# Reading a minibinder interface against YbeY

The target is endoribonuclease YbeY from Alphaproteobacteria.

Target sequence: MLIINNKRFNNKISYSIINESKLWSKRAPRVKKIINLVLKKSNYFINKKFSNYIINFLLTDNKGIKYFNRIYRRKHNATDVLAFISEKRIDKYVNLRFCDIVLSGQIIKKNSKKIKIDFYDHLTHIIIHALLHSNGYKHGTKKERNIMQNREIMILKELKIENPYQYNEKR

Starting minibinder: MDELKKALSKLLDEDEAEEFVELLDEAKDSSDDDDRKYAAVMLIMKVESIVNYVPDAGVGDDEEVIAPIAKLKKAVQAII

Modelled complex:
């Protein structure tokens, strides 16, 4: 059974949360709260070029990630998430940004345990990462990675989440 | 379905419509259960994007657009 929740978050941002996996059933209300908290920080990742942001959050599992990797031929999944962006100009005033963010509950759970970070803190981080990456932040060079990571840390701090990068400095 | 085709032509170009049809065919006819399911999920994501942007796109509350799109959403959910 597929469960869909949509919301016009403000005059620029609308989103849908699409839950297709039972792995997310008890977590879905908290996921919505996290998404709303992150979107309150939208000044960090919106671009004035676009009049509107239309965002889908797909709550899926390993099978879903495998399907979307194959269809989109994406080879770099830096986190437990896939992000796909596009744009559509309707007229001279309406220019839409589409962001599809695909989240695997199994991979997020596995990785949060491996790094010993709370599941929801890790989820919050990967949503921020996906939104920043989808909106112009890159991480191909060390300088680019540092800039993006610093922005992630700044947003996480405002959400009272501890810096996730502080434990891997020597490895 | 003439109403749906009319509504989609207001919102989708030829390439977008062709992709939509290809996903619909995969969701209906693929021999792989997972491929059928996730093609349908991808269609739902496309429909949700349309539903979310229609109020901002100047096509507004056109009943000939909103009602057929909602019907498509339900039909695709039933495949899953």
């Amino acid at each position: 059974m597929l469960i869909i929740n949509n919301k016009r978050f403000n005059n620029k941002i609308s989103y849908s949360i699409i839950n297709e996996s039972k792995l997310w059933s008890k977590r879905a209300p908290r996921v919505k709260k996290i998404i709303n908290l992150v979107l309150k920080k939208s000044n960090y990742f919106i671009n004035k070029k676009f009049s509107n942001y239309i965002i889908n959050f797909l709550l899926t599992d390993n099978k879903g990630i495998k399907y979307f990797n194959r269809i989109y031929r994406r080879k770099h999944n830096a986190t437990d998430v896939l992000a796909f962006i596009s744009e559509k100009r309707i007229d001279k005033y309406v220019n839409l940004r589409f962001c599809d963010i695909v989240l695997s509950g199994q991979i997020i759970k596995k990785n949060s345990k491996k790094i010993k970070i709370d599941f929801y803190d890790h989820l919050t981080h990967i949503i921020i990462h996906a939104l920043l990456h989808s909106n112009g932040y890159k991480h191909g060079t060390k300088k680019e990675r540092n800039i993006m990571q610093n922005r992630e840390i700044m947003i996480l701090k405002e959400l009272k989440i501890e810096n996730p990068y502080q434990y891997n400095e020597k490895r | 379905m003439d109403e749906l085709k009319k509504a989609l032509s207001k919102l989708l170009d030829e390439d977008e419509a062709e992709e939509f049809v290809e996903l619909l065919d995969e969701a209906k006819d693929s021999s792989d259960d997972d491929d059928r399911k996730y093609a349908a999920v991808m269609l739902i994501m496309k429909v949700e994007s349309i539903v979310n942007y229609v109020p901002d796109a100047g096509v507004g509350d056109d009943e000939e657009v909103i009602a057929p799109i909602a019907k498509l959403k339900k039909a695709v959910q039933a495949i899953i």

Every structure and outcome here is a computed prediction, with no laboratory measurement behind it.

## 1. L12I, E16L, V41A, I44L

The binder's L12 grazes the target's K88, and E16 forms a salt bridge with it. V41 packs against target E20 and L58, and I44 against L2, I4 and I18. Is this mutant predicted to improve on the starting design?

Prediction: No, it is a large step backward. L16 gives up the salt bridge, L44 loses target L2, and A41 keeps its neighbours with a smaller side chain. Thinner packing may contribute.

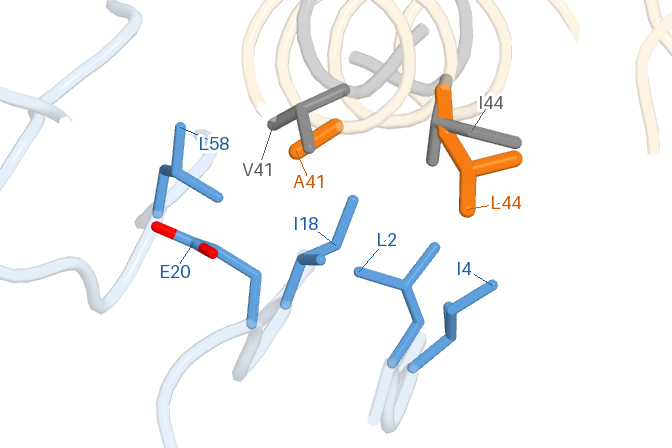
I44L and V41A near target L2, I4, I18, E20 and L58, with old side chains gray, new ones orange and target residues blue. Each close-up shows one of several predicted models, with close polar atoms joined by dashes; some don't hold up in repeat predictions, and the text doesn't count them.

## 2. V41I, M45Y, E48S, D56V

Besides V41, this changes binder M45, nestled among target I18, N56, L58, F68 and D100. Binder E48 hydrogen-bonds to target S16, and D56 pairs with target R8. Is predicted binding worse or better?

Prediction: Far worse. No reliable complex emerges. A rigid tyrosine may not fit where flexible methionine does, though the changes cannot be separated.

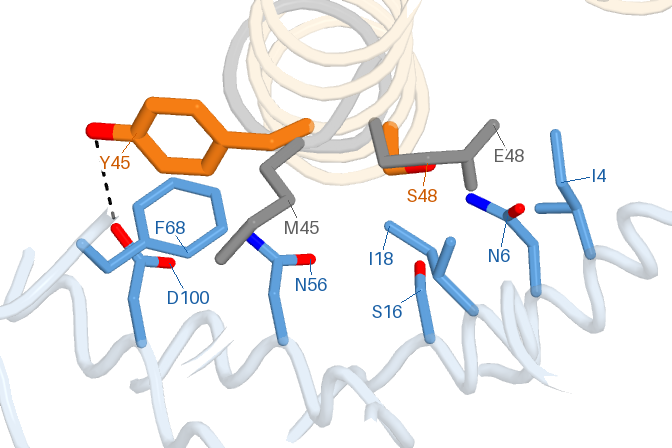
M45Y and E48S near target S16, I18, N56 and F68.

## 3. E26M, V41F, M45Y, A57F

Binder E26 hydrogen-bonds to target Y67 and A57 rests on I90, while V41 and M45 share target L58. Is this mutant worth synthesizing for tighter binding?

Prediction: No, it probably binds far worse. Its placement is uncertain, perhaps because aromatic rings at 41 and 45 crowd the target's strands.

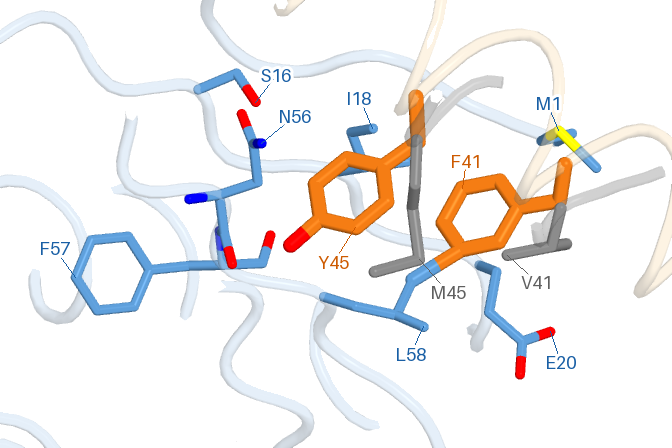
M45Y and V41F near target I18, E20, N56 and L58.

## 4. E16A, D35E, A39L, E48D

Binder E16 pairs with target K88 and D35 with R70. A39 brushes target Y67, and E48 lies across I4, S16 and I18. Should these changes be avoided?

Prediction: Yes, computed binding drops sharply. Neither salt bridge survives, and D48 only skims target I4. Aspartate keeps glutamate's charge but seems too short to reach S16.

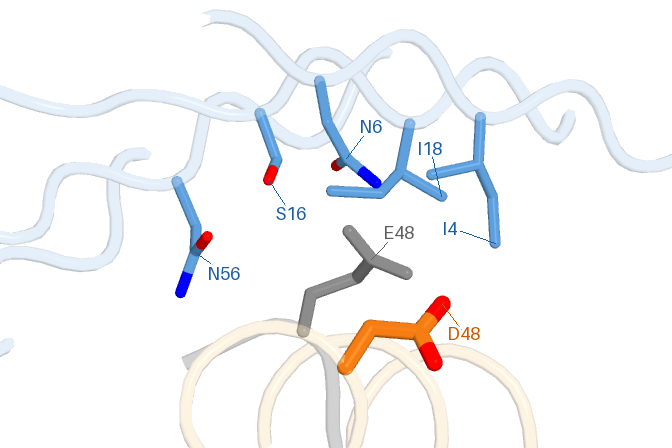
E48D near target I4, S16 and I18.

## 5. L12M, N52S, Y53F, D56E

Binder L12 grazes target K88, N52 touches S14, S16 and I54, and Y53 covers I54, L96 and F98. Binder D56 engages the target's R8 and N52. Are these changes a help, a hindrance or neither?

Prediction: Neither, really. E56 preserves aspartate's contacts and F53 still covers target L96 and F98, which may explain the tolerance. S52 retains only target I54, without evident cost. The starting design remains the running best.

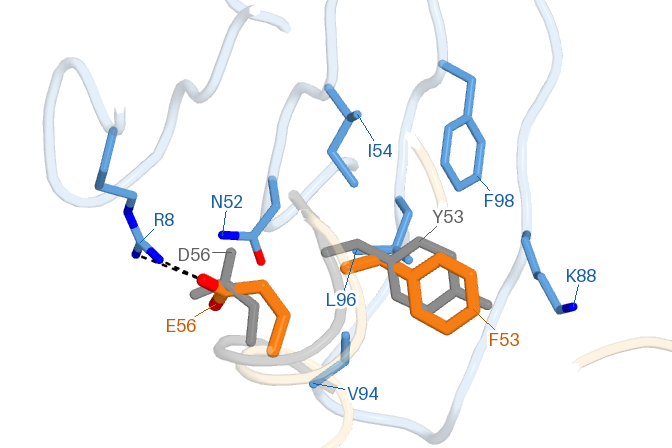
Y53F and D56E near target R8, N52, L96 and F98.

## 6. L11E, D35E, I44L, N52W

Binder L11 makes a backbone hydrogen bond to target K88, and D35 pairs with R70. I44 and N52 lie on the target's strands, near I4 and S14 respectively. Is an improvement on the running best predicted?

Prediction: No, a major setback. The changed positions keep their partners, and W52 adds target N6, K7 and R8. Binder E48 slips off target I4, but the contacts hardly explain so large a fall.

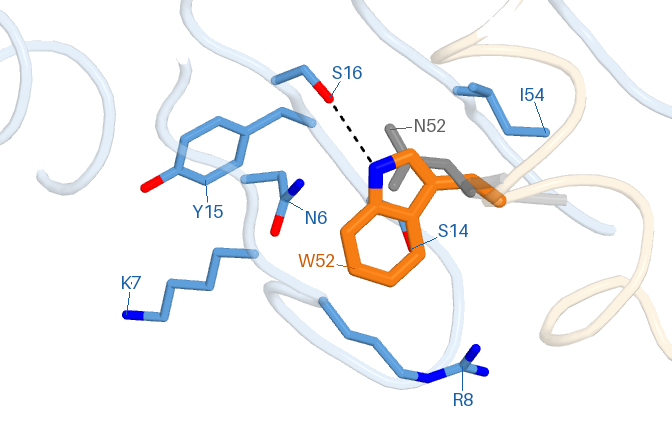
N52W near target N6, K7, R8, S14 and S16.

## 7. E16T, D35E, D56N, A57V

The binder's E16, D35 and D56 form salt bridges with target K88, R70 and R8, respectively, and A57 touches I90. Does modelled binding get worse or better?

Prediction: Worse. E35 keeps its bridge, but T16 loses steady contact, and binder N56 offers hydrogen bonds to target R8 and S14 instead. V57 shifts to target V94 and L96. Lost charge pairing may go uncompensated here.

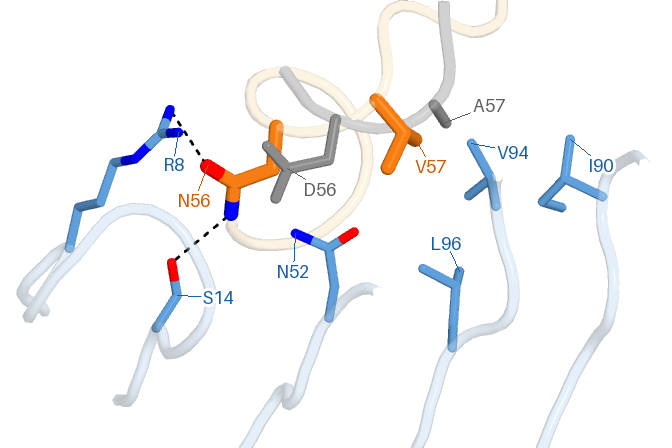
D56N and A57V near target R8, S14, V94 and L96.

## 8. Y38R, S49R, N52Y, Q77N

Binder Y38 lies on target K63, G64 and Y67 and hydrogen-bonds to D61. S49 hydrogen-bonds to target N56, binder N52 to S16, and Q77 skims L2 and I4. Would this mutant be worth making?

Prediction: No, much weaker binding is expected. R38 pairs with target E20 and D61, and R49 with D100, while binder K37 loses E20. The new salt bridges may not repay the cost of stripping water from bulky, charged groups.

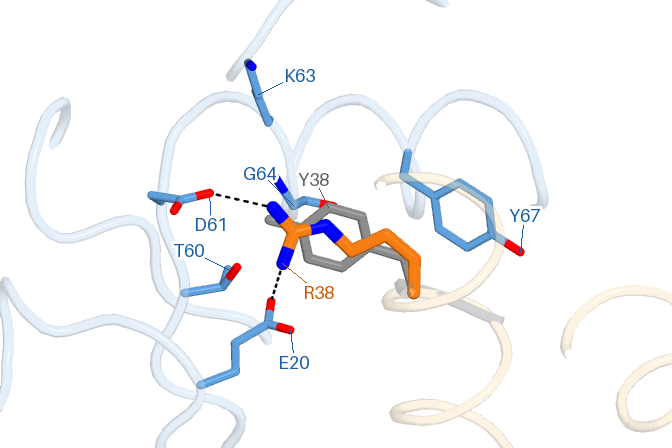
Y38R near target E20, D61, G64 and Y67.

## 9. E26Y, V41Y, S49F, A57D

Binder E26 reaches target Y67, V41 sits on E20 and L58, S49 meets N56 and F98, and A57 meets I90. Is this a combination to avoid?

Prediction: Yes, modelled binding falls steeply, with no dependable docking arrangement. Rings replacing the small residues at 41 and 49 could hold the helix away from the target.

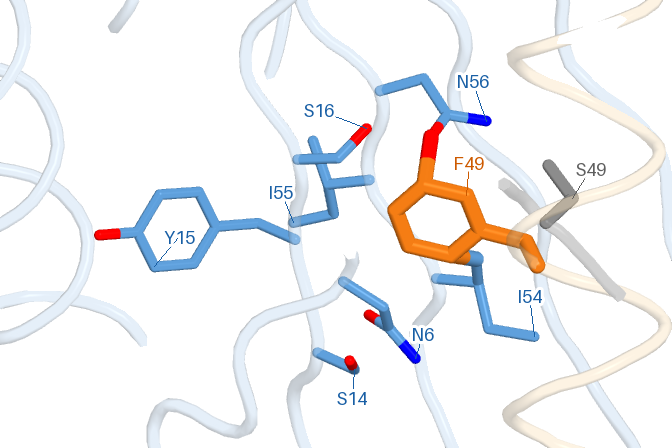
S49F near target S16, I54 and N56.

## 10. L11Q, Y38L, S49L, A57L

Binder L11 contacts target K88, Y38 covers the helix around G64, S49 bonds to N56, and A57 touches I90. What is the verdict: help, hindrance or neither?

Prediction: A severe hindrance. The binder finds no convincing position. Losing the ring at 38 and enlarging 49 are both plausible causes.

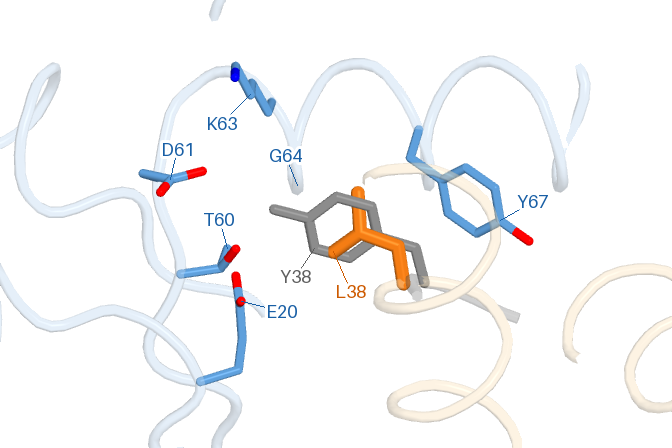
Y38L near target D61, K63, G64 and Y67.

## 11. Y38F, E48Q, Y53E, D56I

Binder Y38 hydrogen-bonds to target D61 and E48 to S16. Y53 covers target I54, L96 and F98, and D56 pairs with R8. Is this mutant predicted to beat the running best?

Prediction: Yes, an improvement, and it becomes the running best. F38 keeps a ring on the target's helix despite losing its hydrogen bonds, and Q48 still bonds to S16. E53 takes over the bridge to target K88 from binder E16, while I56 packs on target N52 and I54. Better matching of charged and nonpolar surfaces may help, though no change is isolated.

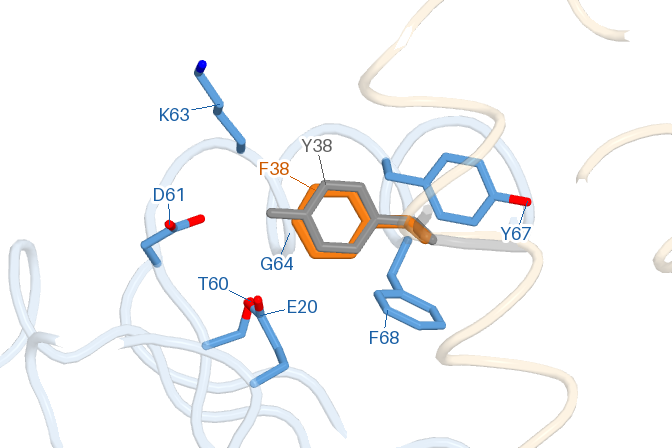
Y38F near target E20, K63, G64 and Y67.

## 12. D34E, F38V, A39P, E53I

Binder D34 pairs with target K63 and E53 with K88. F38 spans target E20, K63, G64 and Y67, and A39 brushes Y67. Is binding expected to be worse or better?

Prediction: Much worse. Neither changed position keeps its salt bridge, although binder E16 recovers target K88. V38 reaches only Y67, and proline at 39 probably strains the binding helix.

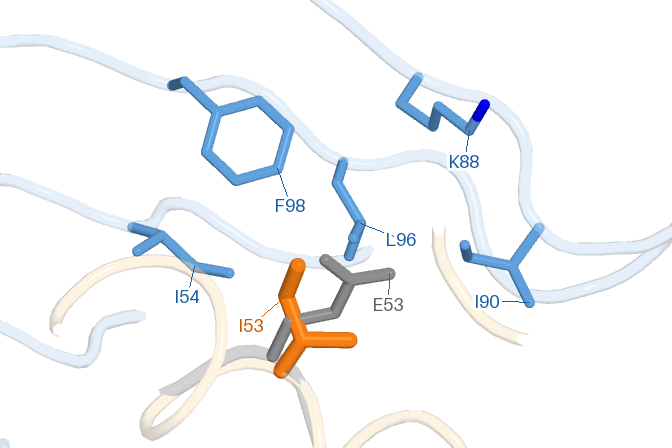
E53I near target K88, L96 and F98.

## 13. K37Y, V41F, Q48D, E53D

Binder K37 and V41 both meet target E20, Q48 bonds to S16, and E53 pairs with K88. Does this mutant merit synthesis as a tighter binder?

Prediction: No, it likely binds far worse. No trustworthy complex appears. Bulk at 41 and shortened reach at 48 and 53 are possible causes.

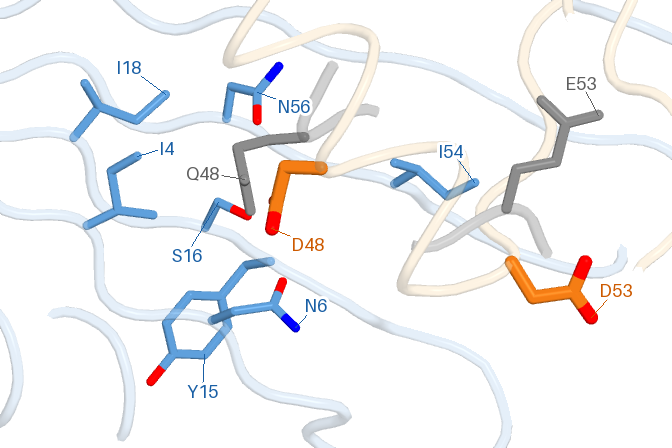
Q48D and E53D, overlaid on the earlier design's pose, near target I4, S16 and I54.

## 14. E26Y, F38W, I44L, I56M

Binder E26 and F38 touch target Y67, I44 covers L2, I4 and I18, and I56 meets the target's N52 and I54. Should we steer clear of these changes?

Prediction: Yes, predicted binding declines. W38 adds target T60 and M56 adds L96, but Y26 disengages and L44 keeps only L2. Binder D34 also loses target K63, suggesting that the larger ring may disturb its neighbours.

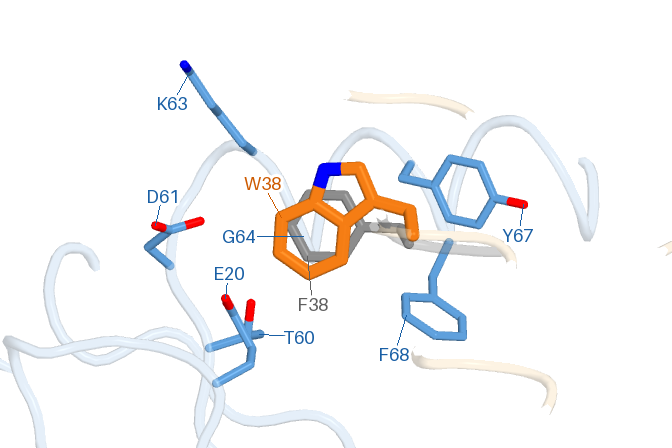
F38W near target T60, K63, G64 and Y67.

## 15. M42D, N52H, P55G, K71E

Binder M42 packs on target F68 and Y72, while binder N52 bonds to N6 and S16. P55 grazes target R8, and K71 has no lasting contact. Do these changes help, hinder or do neither?

Prediction: They help, giving a new running best. D42 adds a hydrogen bond to target Y72. H52 packs against target N6, S14, Y15 and I54, bonding to S16 and the Y15 backbone. These polar contacts may outweigh binder I44 losing target I4 and I18. G55 and E71 gain no contacts, though indirect effects remain possible.

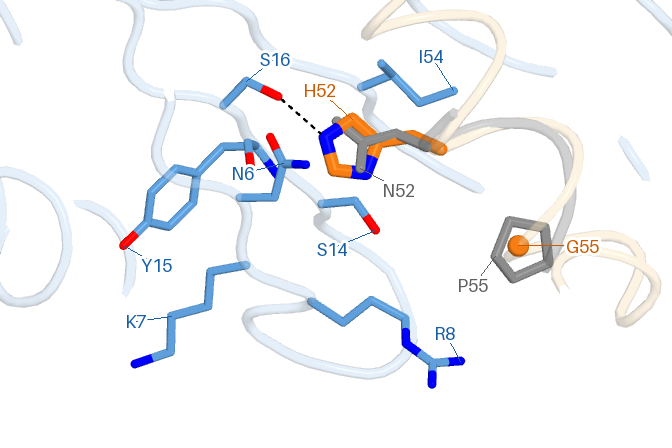
N52H and P55G near target N6, R8, Y15 and S16.

## 16. E16R, Q48S, E53F, I56D

Binder E16 and E53 both pair with target K88. Q48 bonds to target N6 and S16, and I56 packs on the target's N52 and I54. Is a gain over the running best predicted?

Prediction: No, a large loss. R16 and F53 leave target K88 without either acidic partner, a likely penalty. S48 is only loosely in touch, and D56 trades packing for a hydrogen bond to target S14.

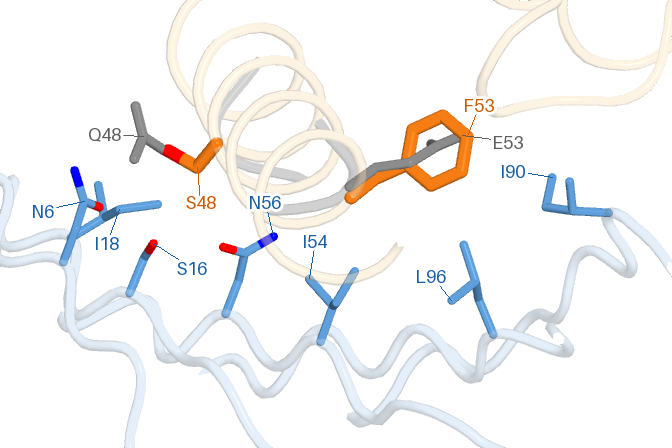
Q48S and E53F near target N6, S16, I90 and L96.

## 17. D35S, F38L, Q48N, H52Q

Binder D35 pairs with target R70, F38 stretches from E20 to Y67, and Q48 and H52 both bond to S16. Worse or better for predicted binding?

Prediction: Worse. S35 loses its bridge, L38 leaves target E20, and Q52 retains only I54. N48 bonds to target S16 and N56 but no longer packs on I4. These smaller side chains probably cover too little surface.

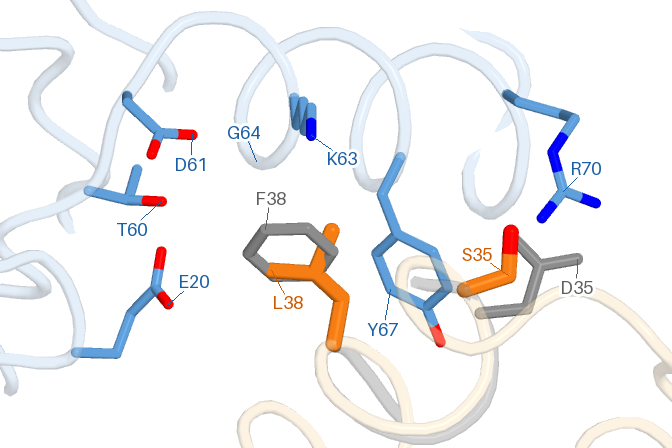
F38L and D35S near target E20, K63, Y67 and R70.

## 18. K46R, E53Y, K74R, V76T

Binder K46 skims target Y72, and E53 pairs with K88. K74 and V76 make no stable contact. Is this one worth synthesizing for tighter binding?

Prediction: No, it probably binds worse. R46 gains a hydrogen bond to target Y72, and Y53 packs on I90 and L96 but gives up K88. That lost salt bridge is the likeliest cause, since R74 and T76 remain outside the interface.

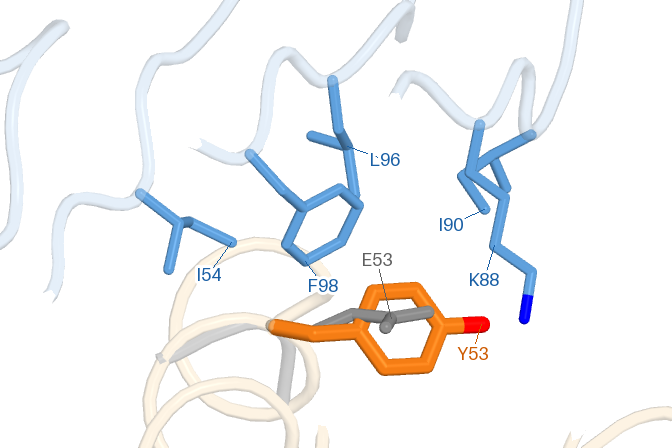
E53Y near target K88, I90 and L96.

## What this target wants

The best design overall is mutant 15, which carries Y38F, E48Q, Y53E and D56I forward and adds M42D, N52H, P55G and K71E.

Final sequence: MDELKKALSKLLDEDEAEEFVELLDEAKDSSDDDDRKFAAVDLIMKVQSIVHEVGIAGVGDDEEVIAPIAELKKAVQAII

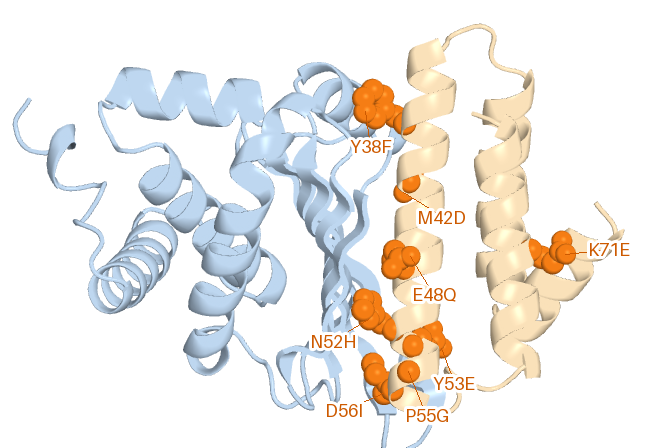
The whole final complex, with the target pale blue, the binder pale orange and side chains that differ from the start as orange spheres.

The binder's third helix carries most of the interface. The predictions favor phenylalanine at 38 against the target's helix, compact V41 and flexible M45 over target L58, I44 beside target L2, and small S49 at target N56. On the target's strands, they favor glutamine's reach at 48 and histidine at 52 for hydrogen bonding around S16, with nonpolar I56 on target I54.

Around this core, the favored binder residues match nearby charges and polar groups: E16 and E53 for target K88, D34 for K63, D35 for R70, D42 for Y72, and K37 for E20.

The predictions discourage bulk at 41, 45 and 49, shorter side chains at 48, nonaromatic residues at 38, and removing the acid at 53. Because every mutant combines changes, these preferences are inferences, and extra contacts alone do not ensure better predicted binding.